Side-chain replacements in a nanobody against a Streptosporangium carneum SH3 domain-containing protein

The target is an SH3 domain-containing protein from Streptosporangium carneum, possibly a single domain of it, with this sequence: MNVAMTVKRRAALAVAAVAAATAMIGATPAHADSLCNVNQNTWVRNAPNGAVLYTIPAGGGFRLLWTEASGWSYGHGNSRPNGYIPAGHLYGCH

The site consists mainly of target strand residues R63 to E68, Y74 to H76 and Y84, together with the loop from N78 to N82. It offers a mixture of hydrophobic side chains, charges and backbone groups.

The binder is a 116-residue nanobody, numbered sequentially rather than by an antibody scheme, and starts as: QVQLQESGGGLVQAGGSLRLSCAASGNLSSSDGVGWYRQAPGKEREFVAGIADGRTHYADSVKGRFTISRDNAKNTVYLQMNSLKPEDTAVYYCAATVERSDRRYWGQGTQVTVSS

Co-folded model of the target and the binder:
Amino acid sequence: MNVAMTVKRRAALAVAAVAAATAMIGATPAHADSLCNVNQNTWVRNAPNGAVLYTIPAGGGFRLLWTEASGWSYGHGNSRPNGYIPAGHLYGCH
Amino acid sequence: QVQLQESGGGLVQAGGSLRLSCAASGNLSSSDGVGWYRQAPGKEREFVAGIADGRTHYADSVKGRFTISRDNAKNTVYLQMNSLKPEDTAVYYCAATVERSDRRYWGQGTQVTVSS
């Protein structure tokens, strides 16, 4: 039943590029992109650009709940409290 | 080891309302995220609404029409869907993202069909 949903880990969407032929690969956060990694040492904060709660080292995991239009993603590091990180720090969401 | 069961789907005329329920069995805390997602035929699954730590977030396409809420005593999350449109037709899934795990748990889905 949900096989098609898993295949769509990457992409697109409606991404143009001209190209974008790789349909639906991984661009939209609406896919099953609940588990991500951070591309740099990342402070997890109590509000967008707020006080630091803890740090996730580069390559560490981030369980994504949602991303706000402000560019801040809400979620948590492994076994850590929820908080905000910059959305641009995420990669590899699946 | 969380199991999720959606209910409340069905056929409704445009402009109508439905309330979906996502009942969880297993250990969820208020900090674990629960979200609703939907998938229409031939389309990618998309985020609809989420709730964690008393915070809520909605996709732009449903903002103002849908409301997510949580009853911790019943271990259940609801999605109140008002002013339904044919483009809301999809299978709706709930998912739990457990804070202390690298797993997301999914329900089996409930069909919502909005006729024009």
């Amino acid at each position: 039943m949900n096989v098609a949903m898993t295949v769509k880990r990457r992409a697109a969407l409606a991404v143009a590029a001209v190209a974008a032929a790789t349909a639906m690969i991984g661009a939209t956060p609406a896919h099953a992109d609940s588990l991500c990694n951070v591309n740099q040492n990342t402070w997890v904060r109590n509000a967008p650009n707020g006080a630091v709660l803890y740090t996730i080292p580069a390559g560490g995991g981030f369980r994504l709940l949602w991303t706000e239009a402000s560019g801040w993603s809400y979620g948590h590091g492994n076994s850590r409290p929820n908080g905000y990180i910059p959305a641009g720090h995420l990669y590899g969401c699946h | 080891q969380v199991q999720l069961q959606e209910s409340g789907g069905g056929l409704v005329q445009a402009g109508g309302s439905l309330r979906l329920s996502c009942a969880a069995s297993g250990n969820l805390s208020s900090s674990d995220g629960v979200g609703w997602y939907r998938q229409a035929p031939g389309k990618e699954r998309e985020f609809v609404a989420g709730i964690a730590d008393g915070r809520t977030h909605y996709a732009d396409s449903v903002k103002g029409r849908f409301t997510i809420s949580r009853d911790n005593a019943k271990n259940t999350v609801y999605l109140q869907m008002n002013s339904l449109k044919p483009e809301d037709t999809a299978v709706y899934y709930c998912a739990a993202t457990v804070e202390r795990s690298d797993r997301r748990y999914w329900g089996q889905g409930t069909q919502v069909t909005v006729s024009s």

All structures are predicted, and every outcome is a computed assessment of the modelled interface, not a measurement. Each round is compared with the baseline, the best design up to that point.

Round 1 makes the replacement E99H in CDR3 of the starting design, which has no reliable pose from which to read contacts. The variant ranks far higher and becomes the baseline. H99 rests against target H76 and hydrogen-bonds to target N82 and the R80 backbone. A ring that both packs and donates hydrogen bonds probably suits this spot better than a carboxylate.

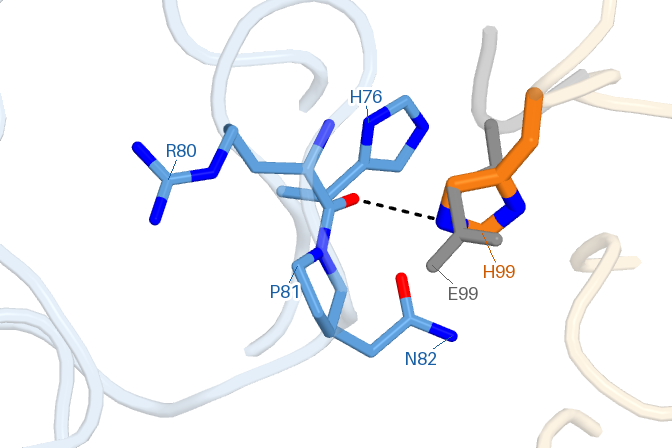
E99H beside target H76, R80, P81 and N82, with the old side chain gray, the new one orange and target residues blue. Each close-up shows one of several predicted models, with close polar atoms joined by dashes; some don't hold up in repeat predictions, and the text doesn't count them.

Round 2 tests R100Y at a CDR3 arginine with no consistent target contact. It ranks lower and is dropped. The tyrosine finds no partner either, while the binder shifts and its D102 leaves target N78.

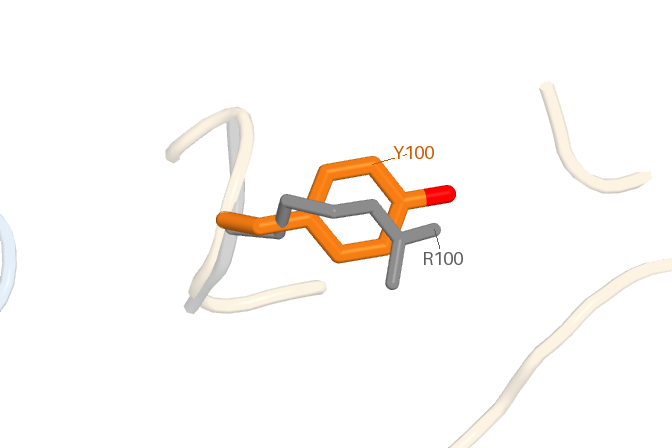
R100Y, with no target residue near enough to draw.

In round 3, D102G removes a CDR3 side chain lying against target N78 and S79; this aspartate also hydrogen-bonds to S79 and, through its backbone, to target R63. The design ranks lower, so D102 stays. Glycine only grazes R63, and in the altered pose binder H99 loses its bond to target N82. The aspartate may help hold CDR3 in place.

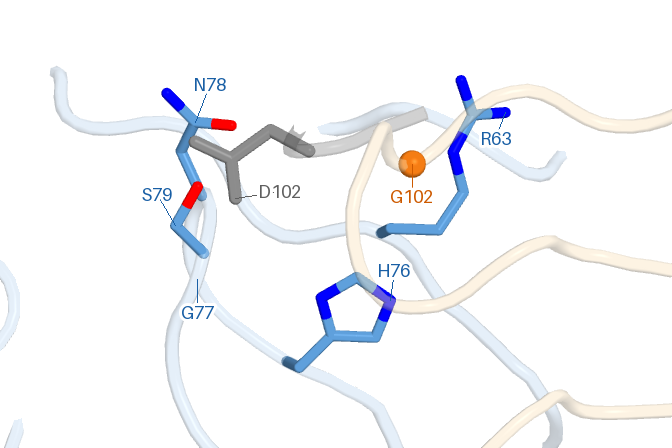
D102G near target R63, H76, N78 and S79.

Round 4 introduces T97L in CDR3, where threonine packs against target L65. The result ranks higher and is kept. Leucine reaches target R63 and H76 as well as L65, and the pose adjusts to bring binder H99 onto target P81 and binder D102 onto R63. The larger aliphatic side chain appears to fill the space over the strands better.

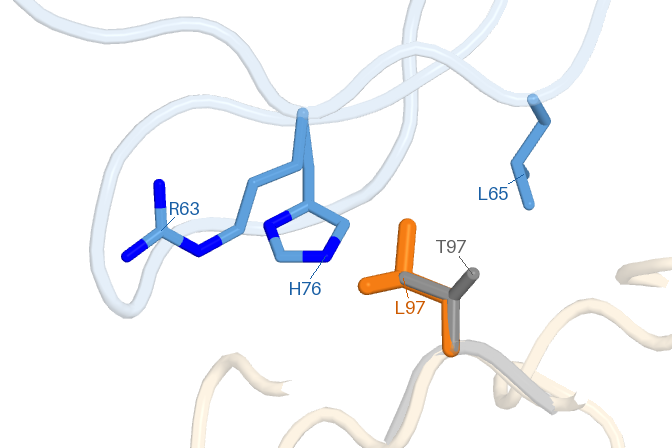
T97L with target R63, L65 and H76.

Round 5 tries R100Y on this new baseline, where the arginine still lacks a stable partner. It ranks far lower and is discarded. Tyrosine merely brushes target S79, and the pose moves. The likely cost is that binder H99 loses its bond to target N82 and binder D102 its packing against target R63.

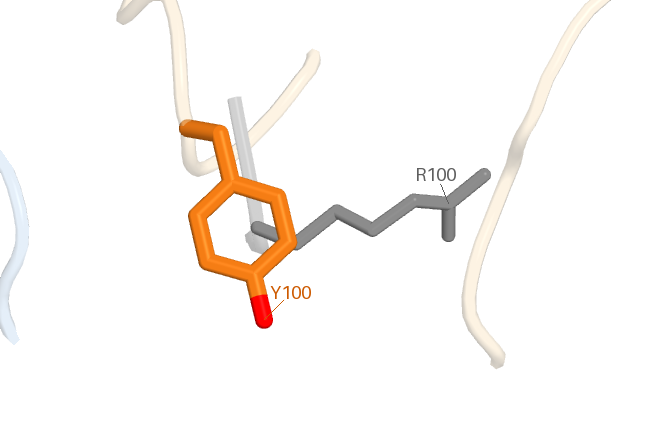
R100Y, with no target residue within drawing range.

Round 6 combines I51Y and A52L in CDR2 with D102W. I51 grazes target W66, A52 packs against it, and D102 engages target R63, N78 and S79. The combination ranks far lower, leaving the baseline unchanged. No dependable pose emerges. Three larger side chains may crowd the interface, but their effects cannot be separated.

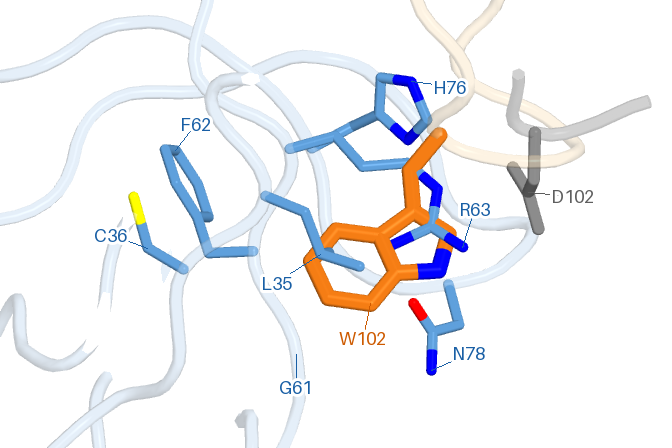
D102W overlaid on the earlier pose, near target F62, R63, H76 and N78.

Round 7 combines D53T in CDR2 with R100Y and R104I in CDR3. D53 hydrogen-bonds to target Y74 and N82, R100 has no lasting contact, and R104 bonds to the target L64 backbone. This design ranks far higher, and all three replacements carry forward. In a shifted pose, T53 has no regular partner, I104 packs against target R63 and L65, and Y100 lies along target S79, R80 and P81, pairing its backbone with that of R80.

Elsewhere, binder G33 and A52 gain contacts with target Y74, and binder Y37 bonds to the target L65 backbone. Binder S31 gives up target N82, and binder R55 gives up target N46 and W66. No single replacement can take the credit, although the earlier R100Y results suggest that tyrosine needs one or both companions to settle against the loop.

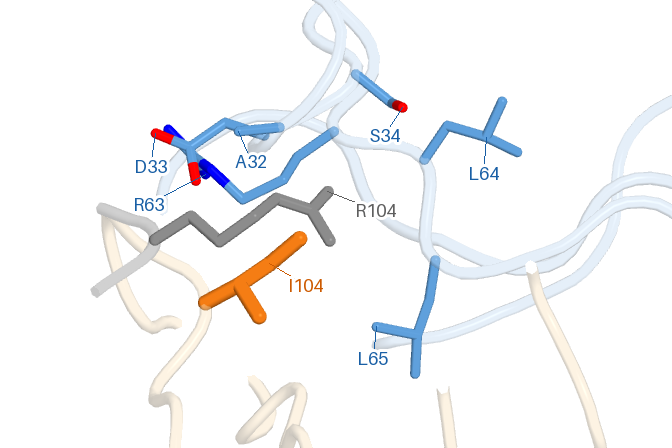
R104I near target A32, D33, R63, L64 and L65.

Round 8 makes S101P in CDR3, where the serine backbone hydrogen-bonds to target H76 and the S79 backbone. The variant ranks far lower and is set aside. Proline makes no sustained contact, and binder H99 and Y100 lose target N82 and S79 respectively, although binder D102 gains a salt bridge to target R63. Proline has no amide hydrogen and restricts the chain, which probably breaks the backbone pairing.

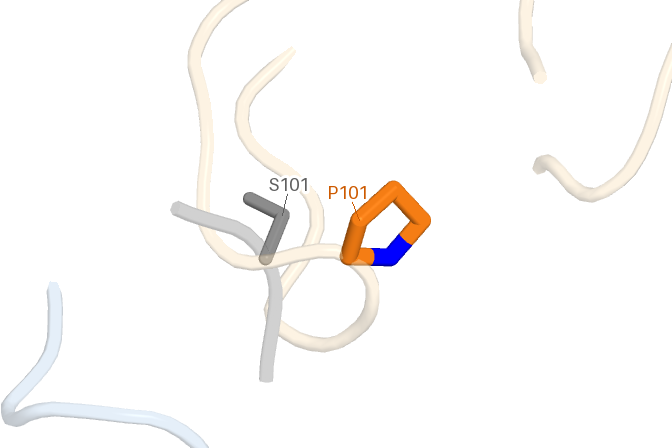
S101P, with no target residue close enough to show.

Round 9 applies Y100P to the tyrosine covering target S79 to P81. It ranks far lower, and tyrosine remains. Proline only skims S79, and the backbone bond to target R80 disappears, as do the bonds from binder H99 to target N82 and binder S101 to S79. Losing both the aromatic ring and the amide hydrogen plausibly loosens the whole segment.

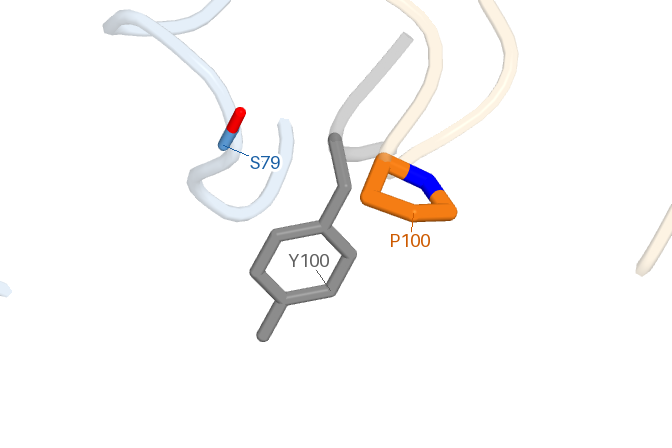
Y100P beside target S79.

In round 10, G33A adds a methyl group to a CDR1 glycine whose backbone bonds to target Y74. The design ranks lower and is not kept. Alanine packs against target W66 and Y74, but the hydrogen bond is gone, suggesting that close backbone approach matters more here than extra packing.

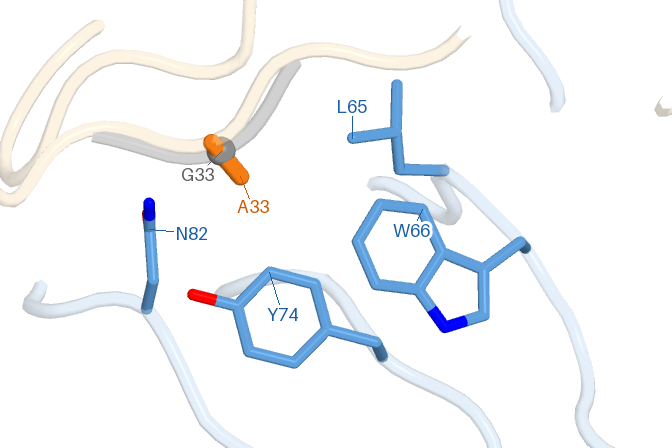
G33A with target L65, W66, Y74 and N82.

Round 11 combines H57N, Y100A and S101W. H57, in CDR2, rests on target E68, while Y100 and S101 pair with the target backbone at R80 and S79. The set ranks far lower and is dropped. N57 touches target W66 as well as E68, but A100 and W101 hold no contacts, and binder H99 loses target N82. Disruption of CDR3 is the likely cause, though no replacement is tested alone.

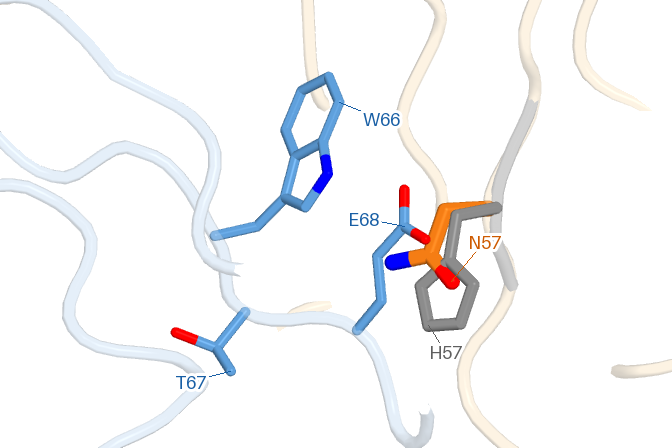
H57N near target W66, T67 and E68.

Round 12 tests H99F, where histidine now packs against target P81 and N82 and bonds to the N82 backbone. Phenylalanine ranks lower, so H99 stays. The new ring retains only P81, and the changed pose costs binder G33, Y100 and S101 backbone bonds. The hydrogen-bonding ability of histidine seems to matter beyond its ring shape.

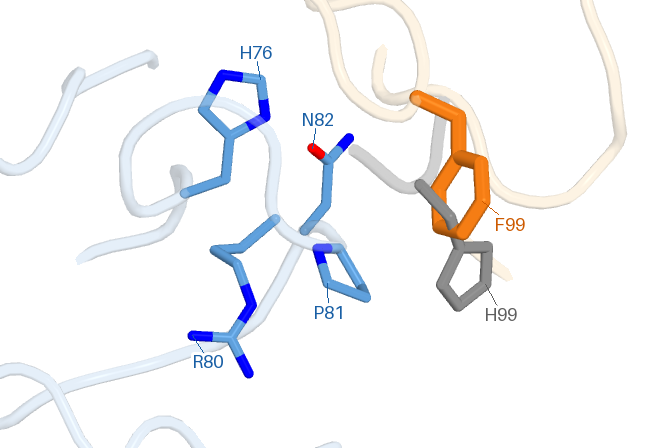
H99F with target H76, R80, P81 and N82.

Round 13 makes L97F at a leucine surrounded by target R63, L65, G75, H76 and N82. The variant ranks far lower and is discarded. It cannot be placed reliably on the target. Given the earlier threonine comparison, this space probably accommodates leucine but not a wider, rigid ring.

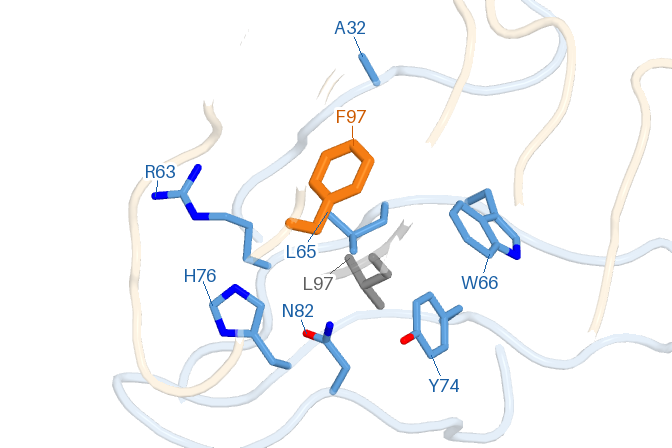
L97F among target R63, L65, W66, Y74, H76 and N82.

Round 14 introduces Y100Q where tyrosine lies along target S79, R80 and P81. It ranks lower, and the baseline stands. Glutamine preserves the S79 contact and the R80 backbone bond but not the packing against R80 and P81, and binder S101 unpairs from S79. A flexible side chain may support this stretch less well than a broad ring.

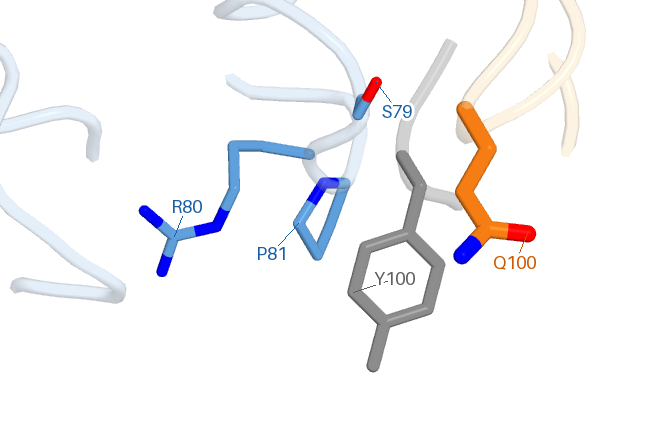
Y100Q beside target S79, R80 and P81.

In round 15, R55V replaces a CDR2 arginine that touches target P48, forms a salt bridge with target E68 and hydrogen-bonds to target Y84. The result ranks lower, so arginine is retained. Valine, short and uncharged, presumably cannot serve these partners and makes no stable contact. The pose also moves, and binder S101 loses its bond to target S79.

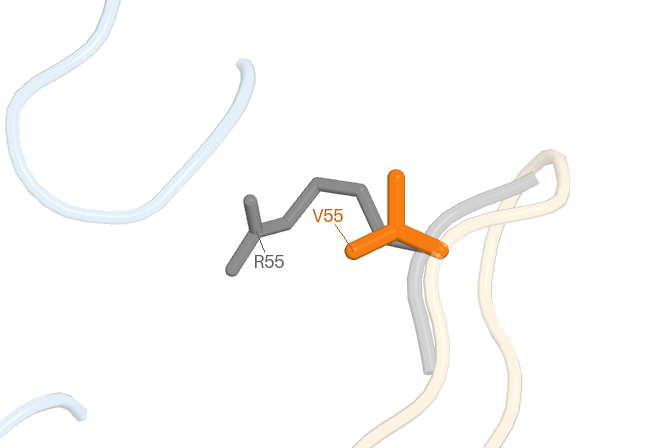
R55V, with no target residue near enough to appear.

Round 16 tries Y100H at the tyrosine spanning target S79 to P81. Histidine ranks lower and is not adopted. It keeps the same partners and the backbone bond to target R80, so its own contacts do not explain the result. The loss of the neighbouring bond from binder S101 to target S79 may contribute.

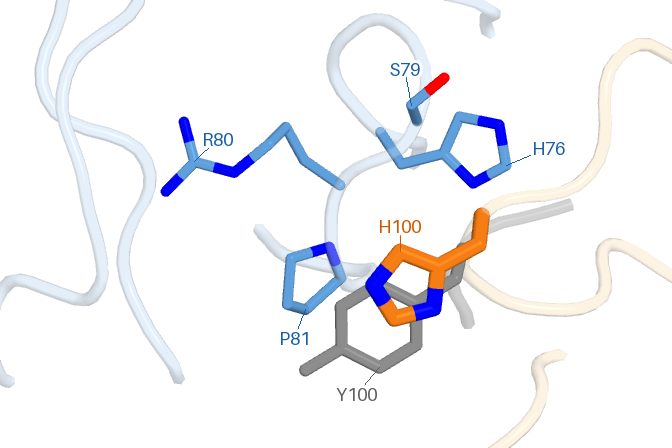
Y100H with target H76, S79, R80 and P81.

Round 17 combines S31I and G33A in CDR1 with G50R in CDR2. S31 lightly touches target Y74, the G33 backbone bonds to it, and G50 grazes target W66. The design ranks far lower and is dropped. It has no trustworthy pose, perhaps because the added bulk obstructs the approach to these aromatic residues.

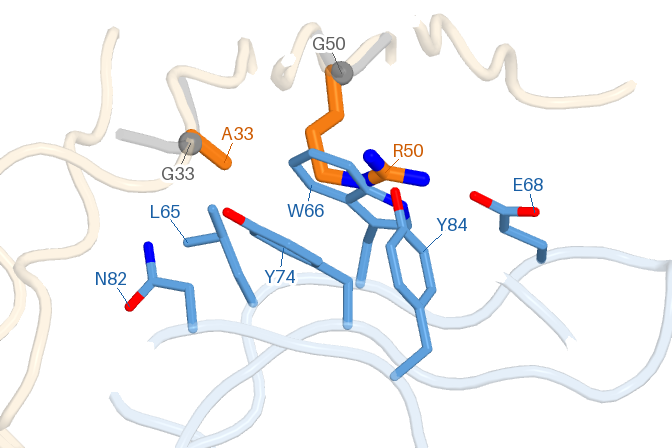
G50R and G33A overlaid on the earlier pose, near target W66, E68, Y74 and Y84.

The best design overall is that of round 7, carrying D53T, T97L, E99H, R100Y and R104I. It ranks far higher than the start and has a confidently predicted interface. Its sequence is: QVQLQESGGGLVQAGGSLRLSCAASGNLSSSDGVGWYRQAPGKEREFVAGIATGRTHYADSVKGRFTISRDNAKNTVYLQMNSLKPEDTAVYYCAALVHYSDRIYWGQGTQVTVSS

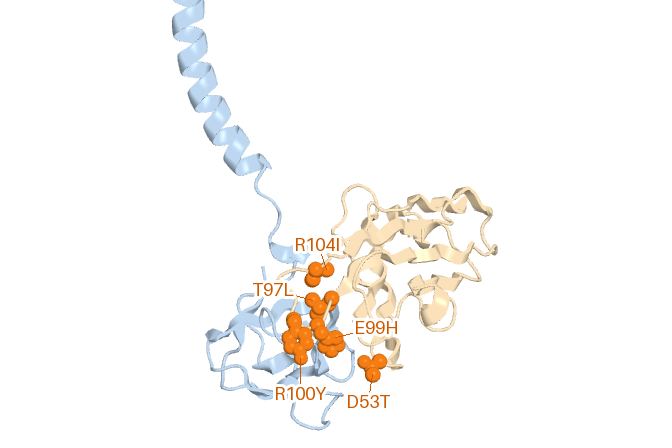
The final complex, with the target pale blue, the binder pale orange and side chains that differ from the start as orange spheres.

The predictions favor a binder whose CDR3 covers the target strands and pairs with the backbone of the S79 to N82 loop. In the binder, that means a medium-sized aliphatic leucine at 97, a hydrogen-bonding histidine at 99, and a serine at 101 with its backbone free to bond. Tyrosine is preferred at 100, but only in the design that also carries T53 and I104, the latter lying against target R63 and L65. Binder D102 adds a backbone bond to R63.

Around this core, the models favor glycine at binder position 33 next to target Y74, and a long, positive side chain at 55 reaching target E68 and Y84. Binder Y37, F47, A52 and H57 complete the packing over target L65, W66 and E68. The predictions disfavor proline at binder positions 100 and 101, phenylalanine at 97 or 99, glycine at 102 and, less certainly, added bulk facing target W66 and Y74.